The target is a putative eukaryotic tRNA (cytidine(32)/guanosine(34)-2'-O)-methyltransferase.

Target sequence: MSKDKRDIYYRLAKDEGWRARSAYKLLQLDEQYDLFRGVTRAVDLCAAPGSWSQVLSHKLPADAIIISVDLAPMAPLPRVTQIQGDITRKEVADKIIELCHGEMCQLVVCDGAPDVTGVHDLDEYVQAGLVDHAMTLARQILAPGGTFVSKVFRGECLESLLRRNALSFFKTVDISKPDASRASSMECFMVCADYVPEGIPYSKDREVYYSQCGDFRMLDSNRSYPTNFSLCTDSTLIGSSVGTVSERPSTCRNSFTLDFLLRESIDK

Starting minibinder: MSKEFSLAEQLKALKRFFQRMAQSPYSRFRKGGKYIISDKVYKALKKLLEKAKENPEEVPEELIEMLEDVLENSIR

Computed backbone of the complex, before any changes:
């Protein structure tokens, strides 16, 4: 399935010289969120084989600093400085800042994940741990106002990550599934914008927007899902007892308030 | 759609995954030879084990034994 020759993105990656079809996931996220605007220092965590680093090298200004980090070696890329290192180690953060001449980065991306096992609860649980490490590193190297983007798997562990970490340090947090991400996969991408190093006070009205992520109830697991998940609606028709619709623009998006996400944590 | 693997393929993927959990960044999920997994993960793995035992001709016995060992040596 993952190497189906009818997959247009697999063929496009080969034709356009990307190391993997995942390049199109980052390209589509940039199209949606304008990730590369103003970026002169970027870091690709868990970068091997390097397709996201290729995207950065093609899209960022010629003088941009691009740093790739992975435990695994990857083939050299022009314009990309590689650190073969463990993202859980402080030394990697220090090296990144050194390579950036003491300046913080505007963009940190992470497309890392273990090989999936098909047991959604395990895959999500482990992926959330990896994202926690990636975010911990990102918070050490991101400039105020910077963006962190990471692959996540949908589910309860993602909700906990959003409540405890992402919403505490980023003014906006979206969960998006780009078209290049196979509909059958549980992967989504958490886009955390506008980094606030000193933290953001809790507010029950904080929202997380889910774009093109489908219905959580279709996942094969014993996981709790938000009960008010719904399709996007035309804002001109809102005003009944149906529920609150987010004001942030999106076609076919759903949102959940931080109070809703925290309710399961508080009750337990 | 929610199950992209055959039962045997899924258990084989689990075996490889648990063999890798001693290494960073996954070592946070191991302690003293035990697996640190959530209650939800434990229940999902237990459900999968029960399914494998009901279909023994579809699954090599060694993969069933691997999953039994993981569940026996887990901390919830």
């Amino acid at each position: 399935m993952s190497k189906d020759k009818r997959d247009i993105y697999y063929r496009l990656a080969k034709d356009e010289g990307w190391r993997a079809r995942s390049a199109y996931k980052l390209l589509q996220l940039d199209e949606q969120y304008d990730l590369f605007r103003g970026v002169t220092r970027a870091v690709d965590l868990c970068a091997a084989p390097g397709s996201w680093s290729q995207v950065l090298s093609h899209k960022l200004p010629a003088d941009a600093i691009i740093i790739s980090v992975d435990l695994a070696p990857m083939a050299p890329l022009p314009r990309v400085t590689q650190i073969q290192g463990d993202i859980t180690r402080k030394e990697v953060a220090d090296k990144i800042i050194e390579l950036c001449h003491g300046e913080m980065c505007q963009l940190v991306v992470c497309d890392g994940a273990p090989d999936v096992t098909g047991v959604h609860d395990l895959d999500e649980y482990v992926q959330a741990g990896l994202v926690d490490h990636a975010m911990t590193l990102a918070r050490q190297i991101l400039a105020p106002g910077g963006t962190f983007v990471s692959k996540v798997f949908r589910g309860e562990c993602l909700e906990s990550l959003l409540r405890r970490n992402a919403l505490s340090f980023f003014k906006t947090v979206d969960i998006s599934k780009p078209d290049a991400s196979r509909a059958s996969s549980m992967e989504c991408f958490m886009v955390c914008a506008d980094y606030v190093p000193e933290g953001i006070p809790y507010s029950k009205d904080r929202e997380v927007y889910y774009s093109q992520c489908g219905d959580f109830r279709m996942l094969d697991s014993n996981r709790s899902y938000p009960t008010n998940f719904s399709l996007c609606t035309d804002s001109t028709l809102i005003g009944s007892s149906v529920g609150t619709v987010s004001e942030r623009p999106s076609t076919c998006r759903n949102s959940f308030t931080l109070d809703f996400l925290l309710r399961e944590s508080i009750d337990k | 759609m929610s199950k992209e693997f055959s039962l045997a393929e899924q258990l084989k993927a689990l075996k490889r995954f648990f063999q890798r959990m001693a290494q960073s960044p996954y070592s946070r999920f191991r302690k003293g030879g035990k697996y640190i997994i959530s209650d939800k993960v434990y229940k999902a793995l237990k459900k999968l084990l029960e399914k494998a035992k009901e279909n023994p001709e579809e699954v090599p016995e060694e993969l069933i034994e691997m999953l039994e060992d993981v569940l026996e040596n887990s901390i919830r």

All structures are computed, and every statement about binding rests on a predicted score for the interface, not on a measurement.

## Design 1

Problem: How do the loop replacements P25D and R28S affect the starting binder?

Solution: The design ranks better and becomes the best design so far. The pose shifts. P25 lay against target L130, whereas D25 hydrogen-bonds to the backbone of target T88 and K90, despite the like charge of E91 nearby. S28 trades arginine's salt bridge with target D132 for hydrogen bonds to it. The new backbone bonds may anchor the loop, though neither replacement is tested alone.

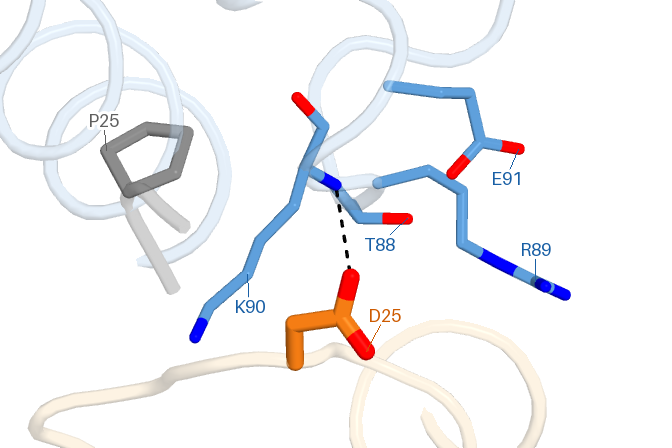
P25D beside target T88, R89, K90 and E91, with the old binder laid onto the new pose (old side chain gray, new orange, target blue). Throughout, dashed lines are the polar contacts of just the one model drawn; the text goes by what most predictions agree on, which may be fewer bonds.

## Design 2

Problem: What follows from S28A and F29Q in the same loop?

Solution: The modelled interaction gets much weaker. Alanine lacks serine's hydroxyl and loses hold of target D132. F29 covered target Y125, A128, G129 and D132, a surface that polar glutamine only grazes. The binder shifts, and D25 loses its backbone bonds.

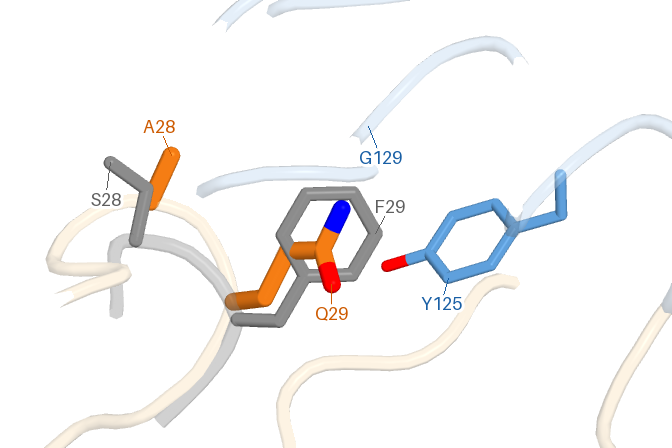
F29Q and S28A with target Y125 and G129, the old binder laid onto the new pose.

## Design 3

Problem: Leucine enters three binder positions through M21L, Y26L and F29L. What happens?

Solution: This design ranks worse. L21 loosens methionine's contact with target Y125. L26 reaches target K90 but loses a backbone hydrogen bond to H133, and L29 retains only Y125 of the ring's former partners. Hydrophobicity alone seems insufficient here.

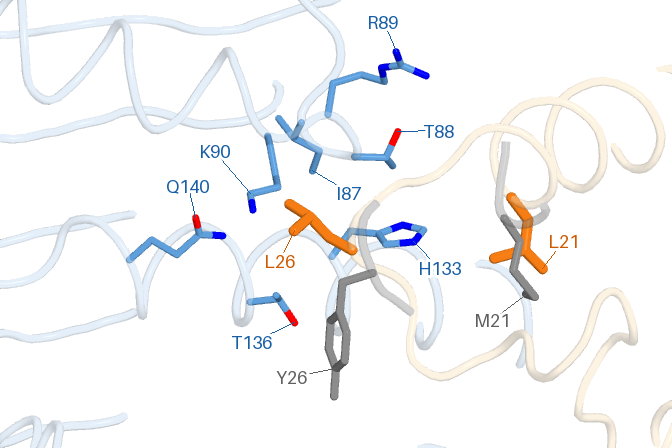
Y26L and M21L near target K90, H133 and T136.

## Design 4

Problem: How does the binder fare with D25P, F29M and, in helix 2, K40R?

Solution: It is far inferior by the score. R40 forms salt bridges with target D121 and E156, which lysine hardly reached. However, the pose shifts, P25 gives up the backbone bonds, and M29 leaves target A128, G129 and D132. The loop's losses probably outweigh the bridges.

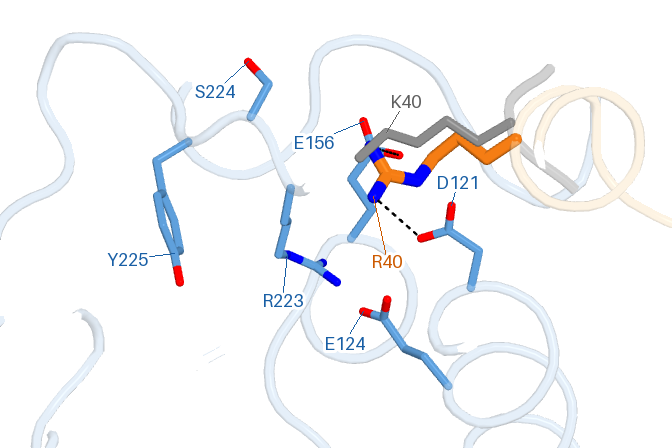
K40R among target D121, E156 and R223.

## Design 5

Problem: What is the effect of D25H, K40Q and V41I?

Solution: The result ranks far worse. Previously D25 held the target backbone and V41 rested on target Y125. The variant cannot be placed reliably, so its contacts offer no explanation.

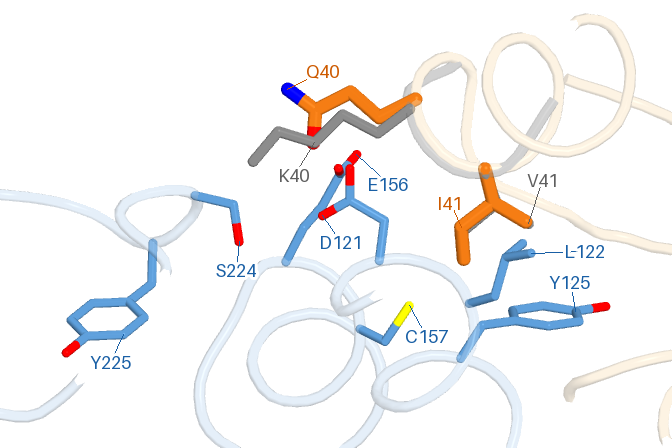
K40Q and V41I near target D121, Y125 and E156, with the variant laid onto the earlier design's pose.

## Design 6

Problem: Where do Q10S, in helix 1, and S28I leave the binder?

Solution: The modelled interaction weakens. S10 lacks glutamine's hydrogen bond to the backbone of target T117. I28 keeps only its backbone bond to target D132, while reaching L161 and N165. The accompanying shift breaks D25's backbone bonds, perhaps costing more than the added packing returns.

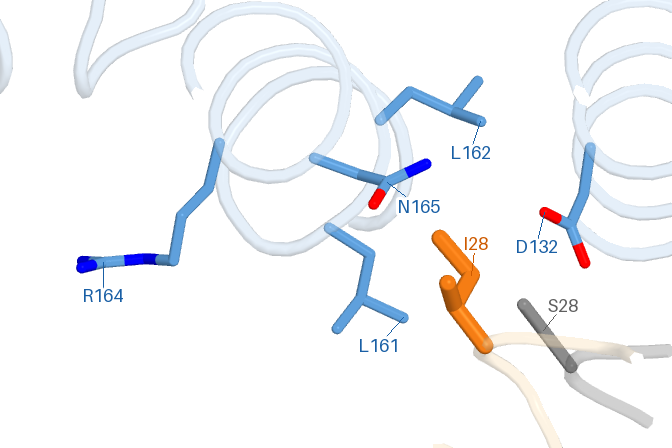
S28I beside target D132, L161 and N165.

## Design 7

Problem: How do A13I, Y26W and K40R compare with the best design so far?

Solution: The combination is superior by the score, and all three are carried forward. Y26 contacted target H133 and T136. The larger W26 spreads over R89, K90, T136, L137 and Q140, and hydrogen-bonds to the backbone of I87. I13 adds contact with target T117, and R40 settles against D121. Tryptophan's broad fit is a plausible, though unisolated, contributor.

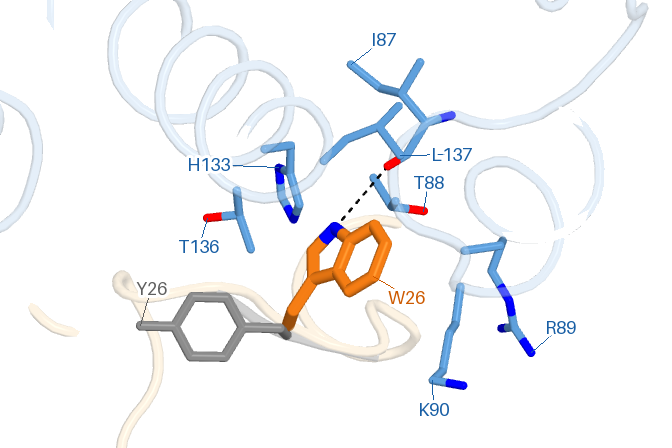
Y26W among target I87, R89, K90, T136 and L137.

## Design 8

Problem: What comes of Q10A and L14F in helix 1, together with S38K?

Solution: The design ranks far worse. A10 loses the hydrogen bond to target T117. K38 loses serine's bond to target E156 and brings positive charge near R163. F14 extends to target L122 and V126, apparently without compensating.

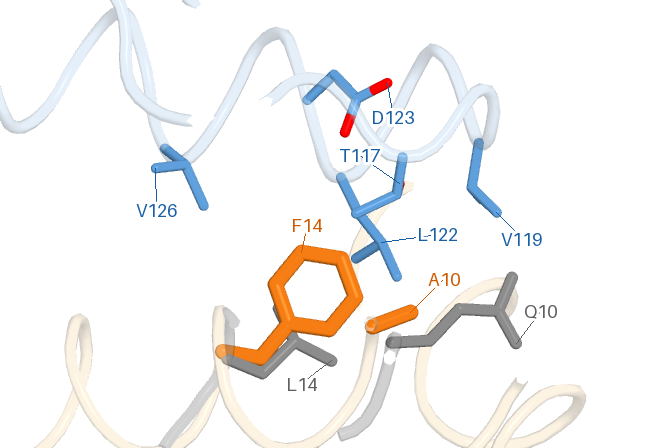
L14F and Q10A near target T117, L122 and V126.

## Design 9

Problem: How does the binder respond to R20Y, S28R and A44V?

Solution: Its modelled interaction becomes far weaker. Uncharged Y20 touches target T88 in place of a salt bridge with D86. R28 finds no lasting partner where serine held target D132, and D25 loses its contacts with T88, R89 and K90. V44, like alanine, meets target L122.

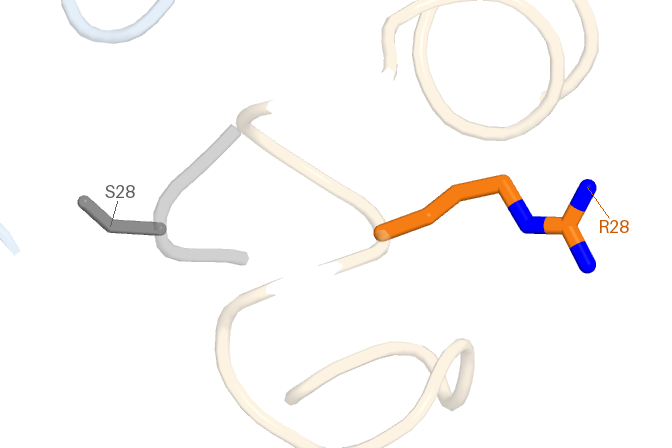
S28R with the old binder laid onto the new pose and no target residue close enough to draw.

## Design 10

Problem: What do F5N, S24Y and Y35L, all in loops, do?

Solution: They give a far inferior design by the score, in a different pose. F5 lay across target V116, T117 and G118, and S24 hydrogen-bonded to H133. Neither replacement keeps a stable contact, and position 35 has none before or after.

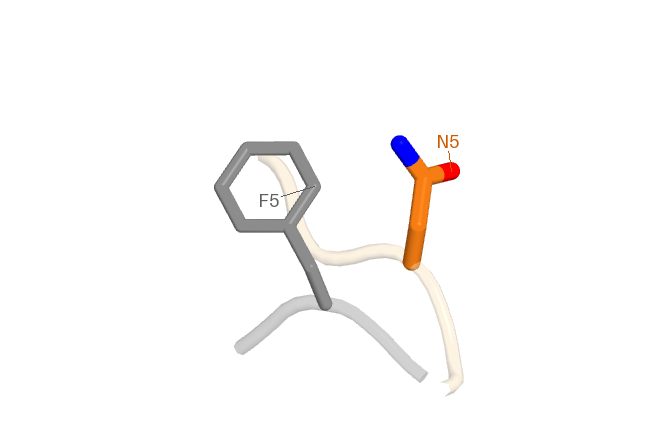
F5N with the old binder laid onto the new pose and no target residue near enough to show.

## Design 11

Problem: What is the outcome of F17M, F18L and D25E?

Solution: This variant ranks far worse. Both helix 1 rings leaned on target Y125, but M17 retains only V126 and L18 disengages. The longer E25 preserves a salt bridge with target R89 yet loses the backbone bond to T88. Shape appears to matter even when charge or hydrophobicity is conserved.

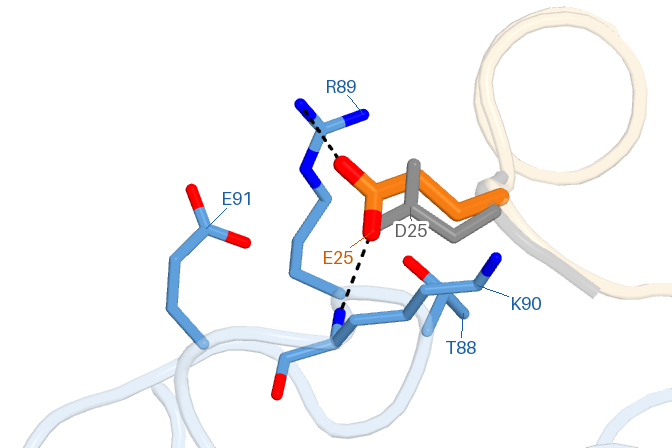
D25E beside target T88, R89, K90 and E91.

## Design 12

Problem: How do M21Q and Q23E in helix 1 fare alongside the loop replacement I37M?

Solution: The modelled interaction gets stronger, making this the best design so far. Flexible M37 rests on target Y125, which isoleucine only brushed, while Q21 withdraws from it. E23 keeps the backbone bond to target R89, and W26 gains T88. These modest differences do not clearly explain the gain.

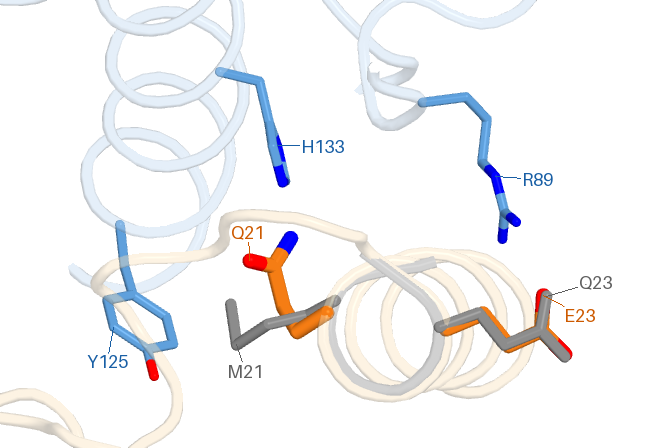
Q23E and M21Q near target R89, Y125 and H133.

## Design 13

Problem: What results from the loop replacements S27F, I36L and M37Q?

Solution: By the score, the design is far inferior. F27 reaches target D132, L262 and S265, and L36 adds L261. But polar Q37 scarcely meets target Y125, and S28 loses its backbone bond to D132. The added contacts seem a poor exchange.

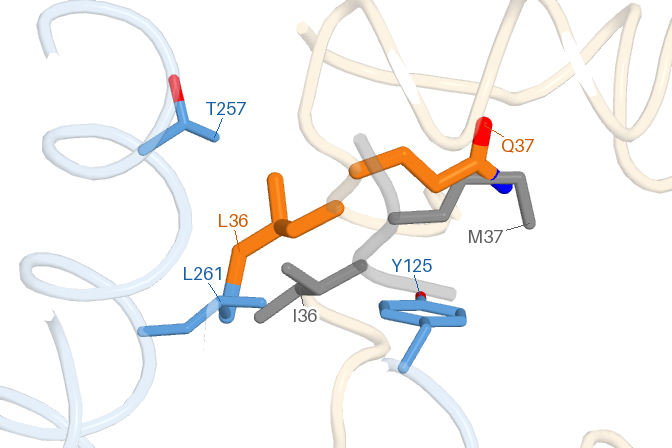
I36L and M37Q with target Y125, T257 and L261.

## Design 14

Problem: How does the binder take F18A, I36Y and R40L?

Solution: It ranks far worse and adopts another pose. Positions 18 and 36 both let go of target Y125, losing ring packing and a backbone hydrogen bond respectively. Uncharged L40 lies against target P114 instead of pairing with D121.

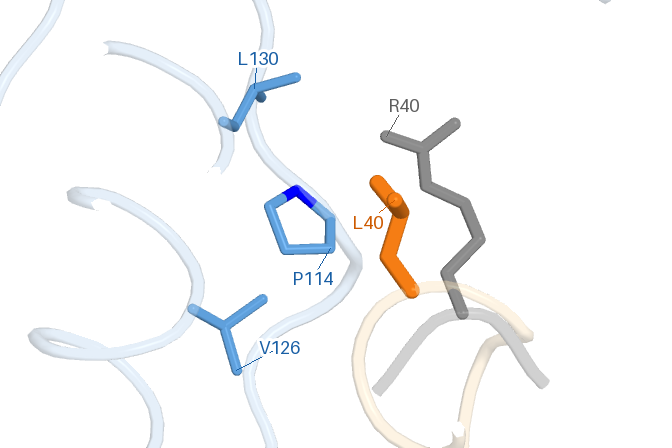
R40L near target P114, V126 and L130, the old binder laid onto the new pose.

## Design 15

Problem: Aromatic rings arrive through R16Y, R40Y and L48F. What follows?

Solution: The modelled interaction is much weaker. The salt bridges from R16 to target D115 and from R40 to target D121 vanish, while F48 meets L122 as leucine did. Rings probably substitute poorly for positive charge beside these aspartates.

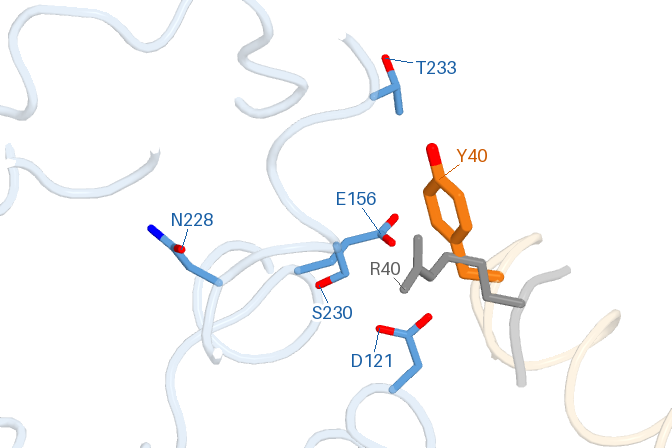
R40Y beside target D121 and E156.

## Design 16

Problem: What happens to helix 2 with V41A, L45V and L48F?

Solution: The design ranks far worse. A41 still touches target Y125, but the shorter V45 nearly leaves L122, and F48 adds V119. Binder D39 also approaches the like-charged target E156. Looser packing and repulsion may both contribute.

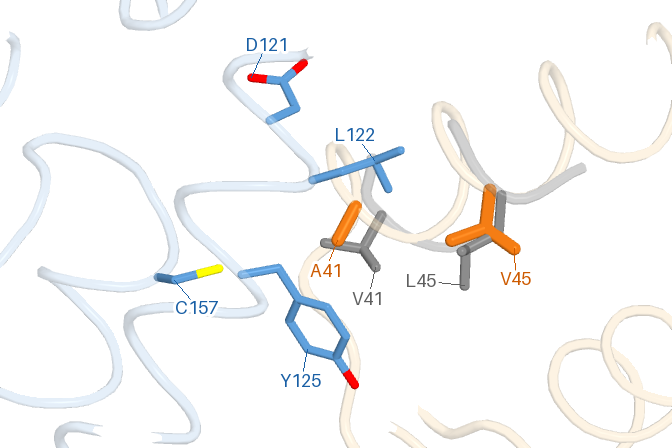
V41A and L45V near target L122 and Y125.

## Design 17

Problem: What is the effect of S24Y, F29I and R40Q?

Solution: This design is far inferior by the score. Y24 touches target H133 without serine's hydrogen bond, I29 keeps only Y125, and neutral Q40 cannot form a salt bridge with D121. Binder E23 and D25 also lose backbone bonds, suggesting a loosened loop.

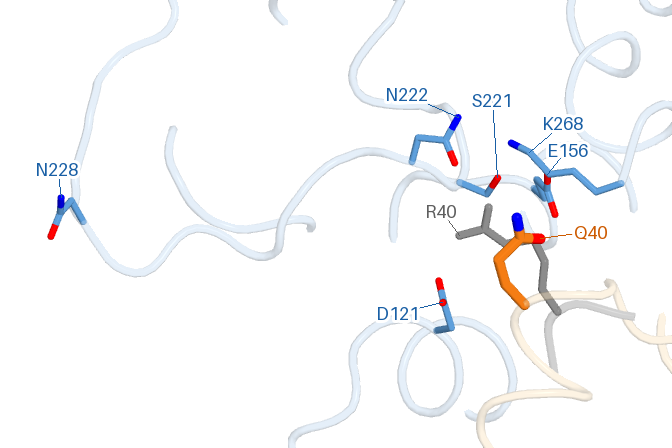
R40Q near target D121 and E156.

## What the predictions favor

Design 12 is the best overall and ranks far better than the start, with a confidently predicted interface. It carries A13I, M21Q, Q23E, P25D, Y26W, R28S, I37M and K40R.

Final sequence: MSKEFSLAEQLKILKRFFQRQAESDWSSFRKGGKYIMSDRVYKALKKLLEKAKENPEEVPEELIEMLEDVLENSIR

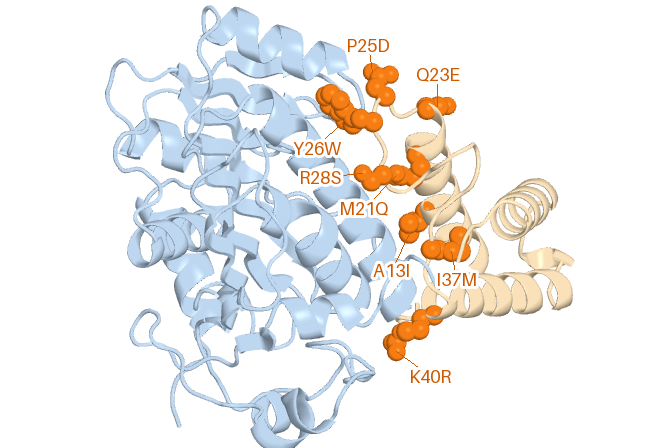
The whole final complex, target pale blue and binder pale orange, with side chains that differ from the start as orange spheres.

Because replacements come in groups, preferences at single positions are inferences. In the binder's central loop, the predictions favor a short acid at 25 against target T88 to K90, a broad tryptophan at 26, and small hydroxyl side chains at 24 and 28 for target H133 and D132.

Around target Y125, they favor phenylalanine at 17, 18 and 29, supported by M37 and V41, with leucines at 45 and 48 against target L122. F5, Q10, I13 and L14 cover the target loop around T117. Arginines at 16, 20 and 40 pair with target D115, D86 and D121.

The predictions disfavor replacing the interface phenylalanines, removing those positive charges, or disturbing D25's backbone bonds, even when new contacts appear elsewhere.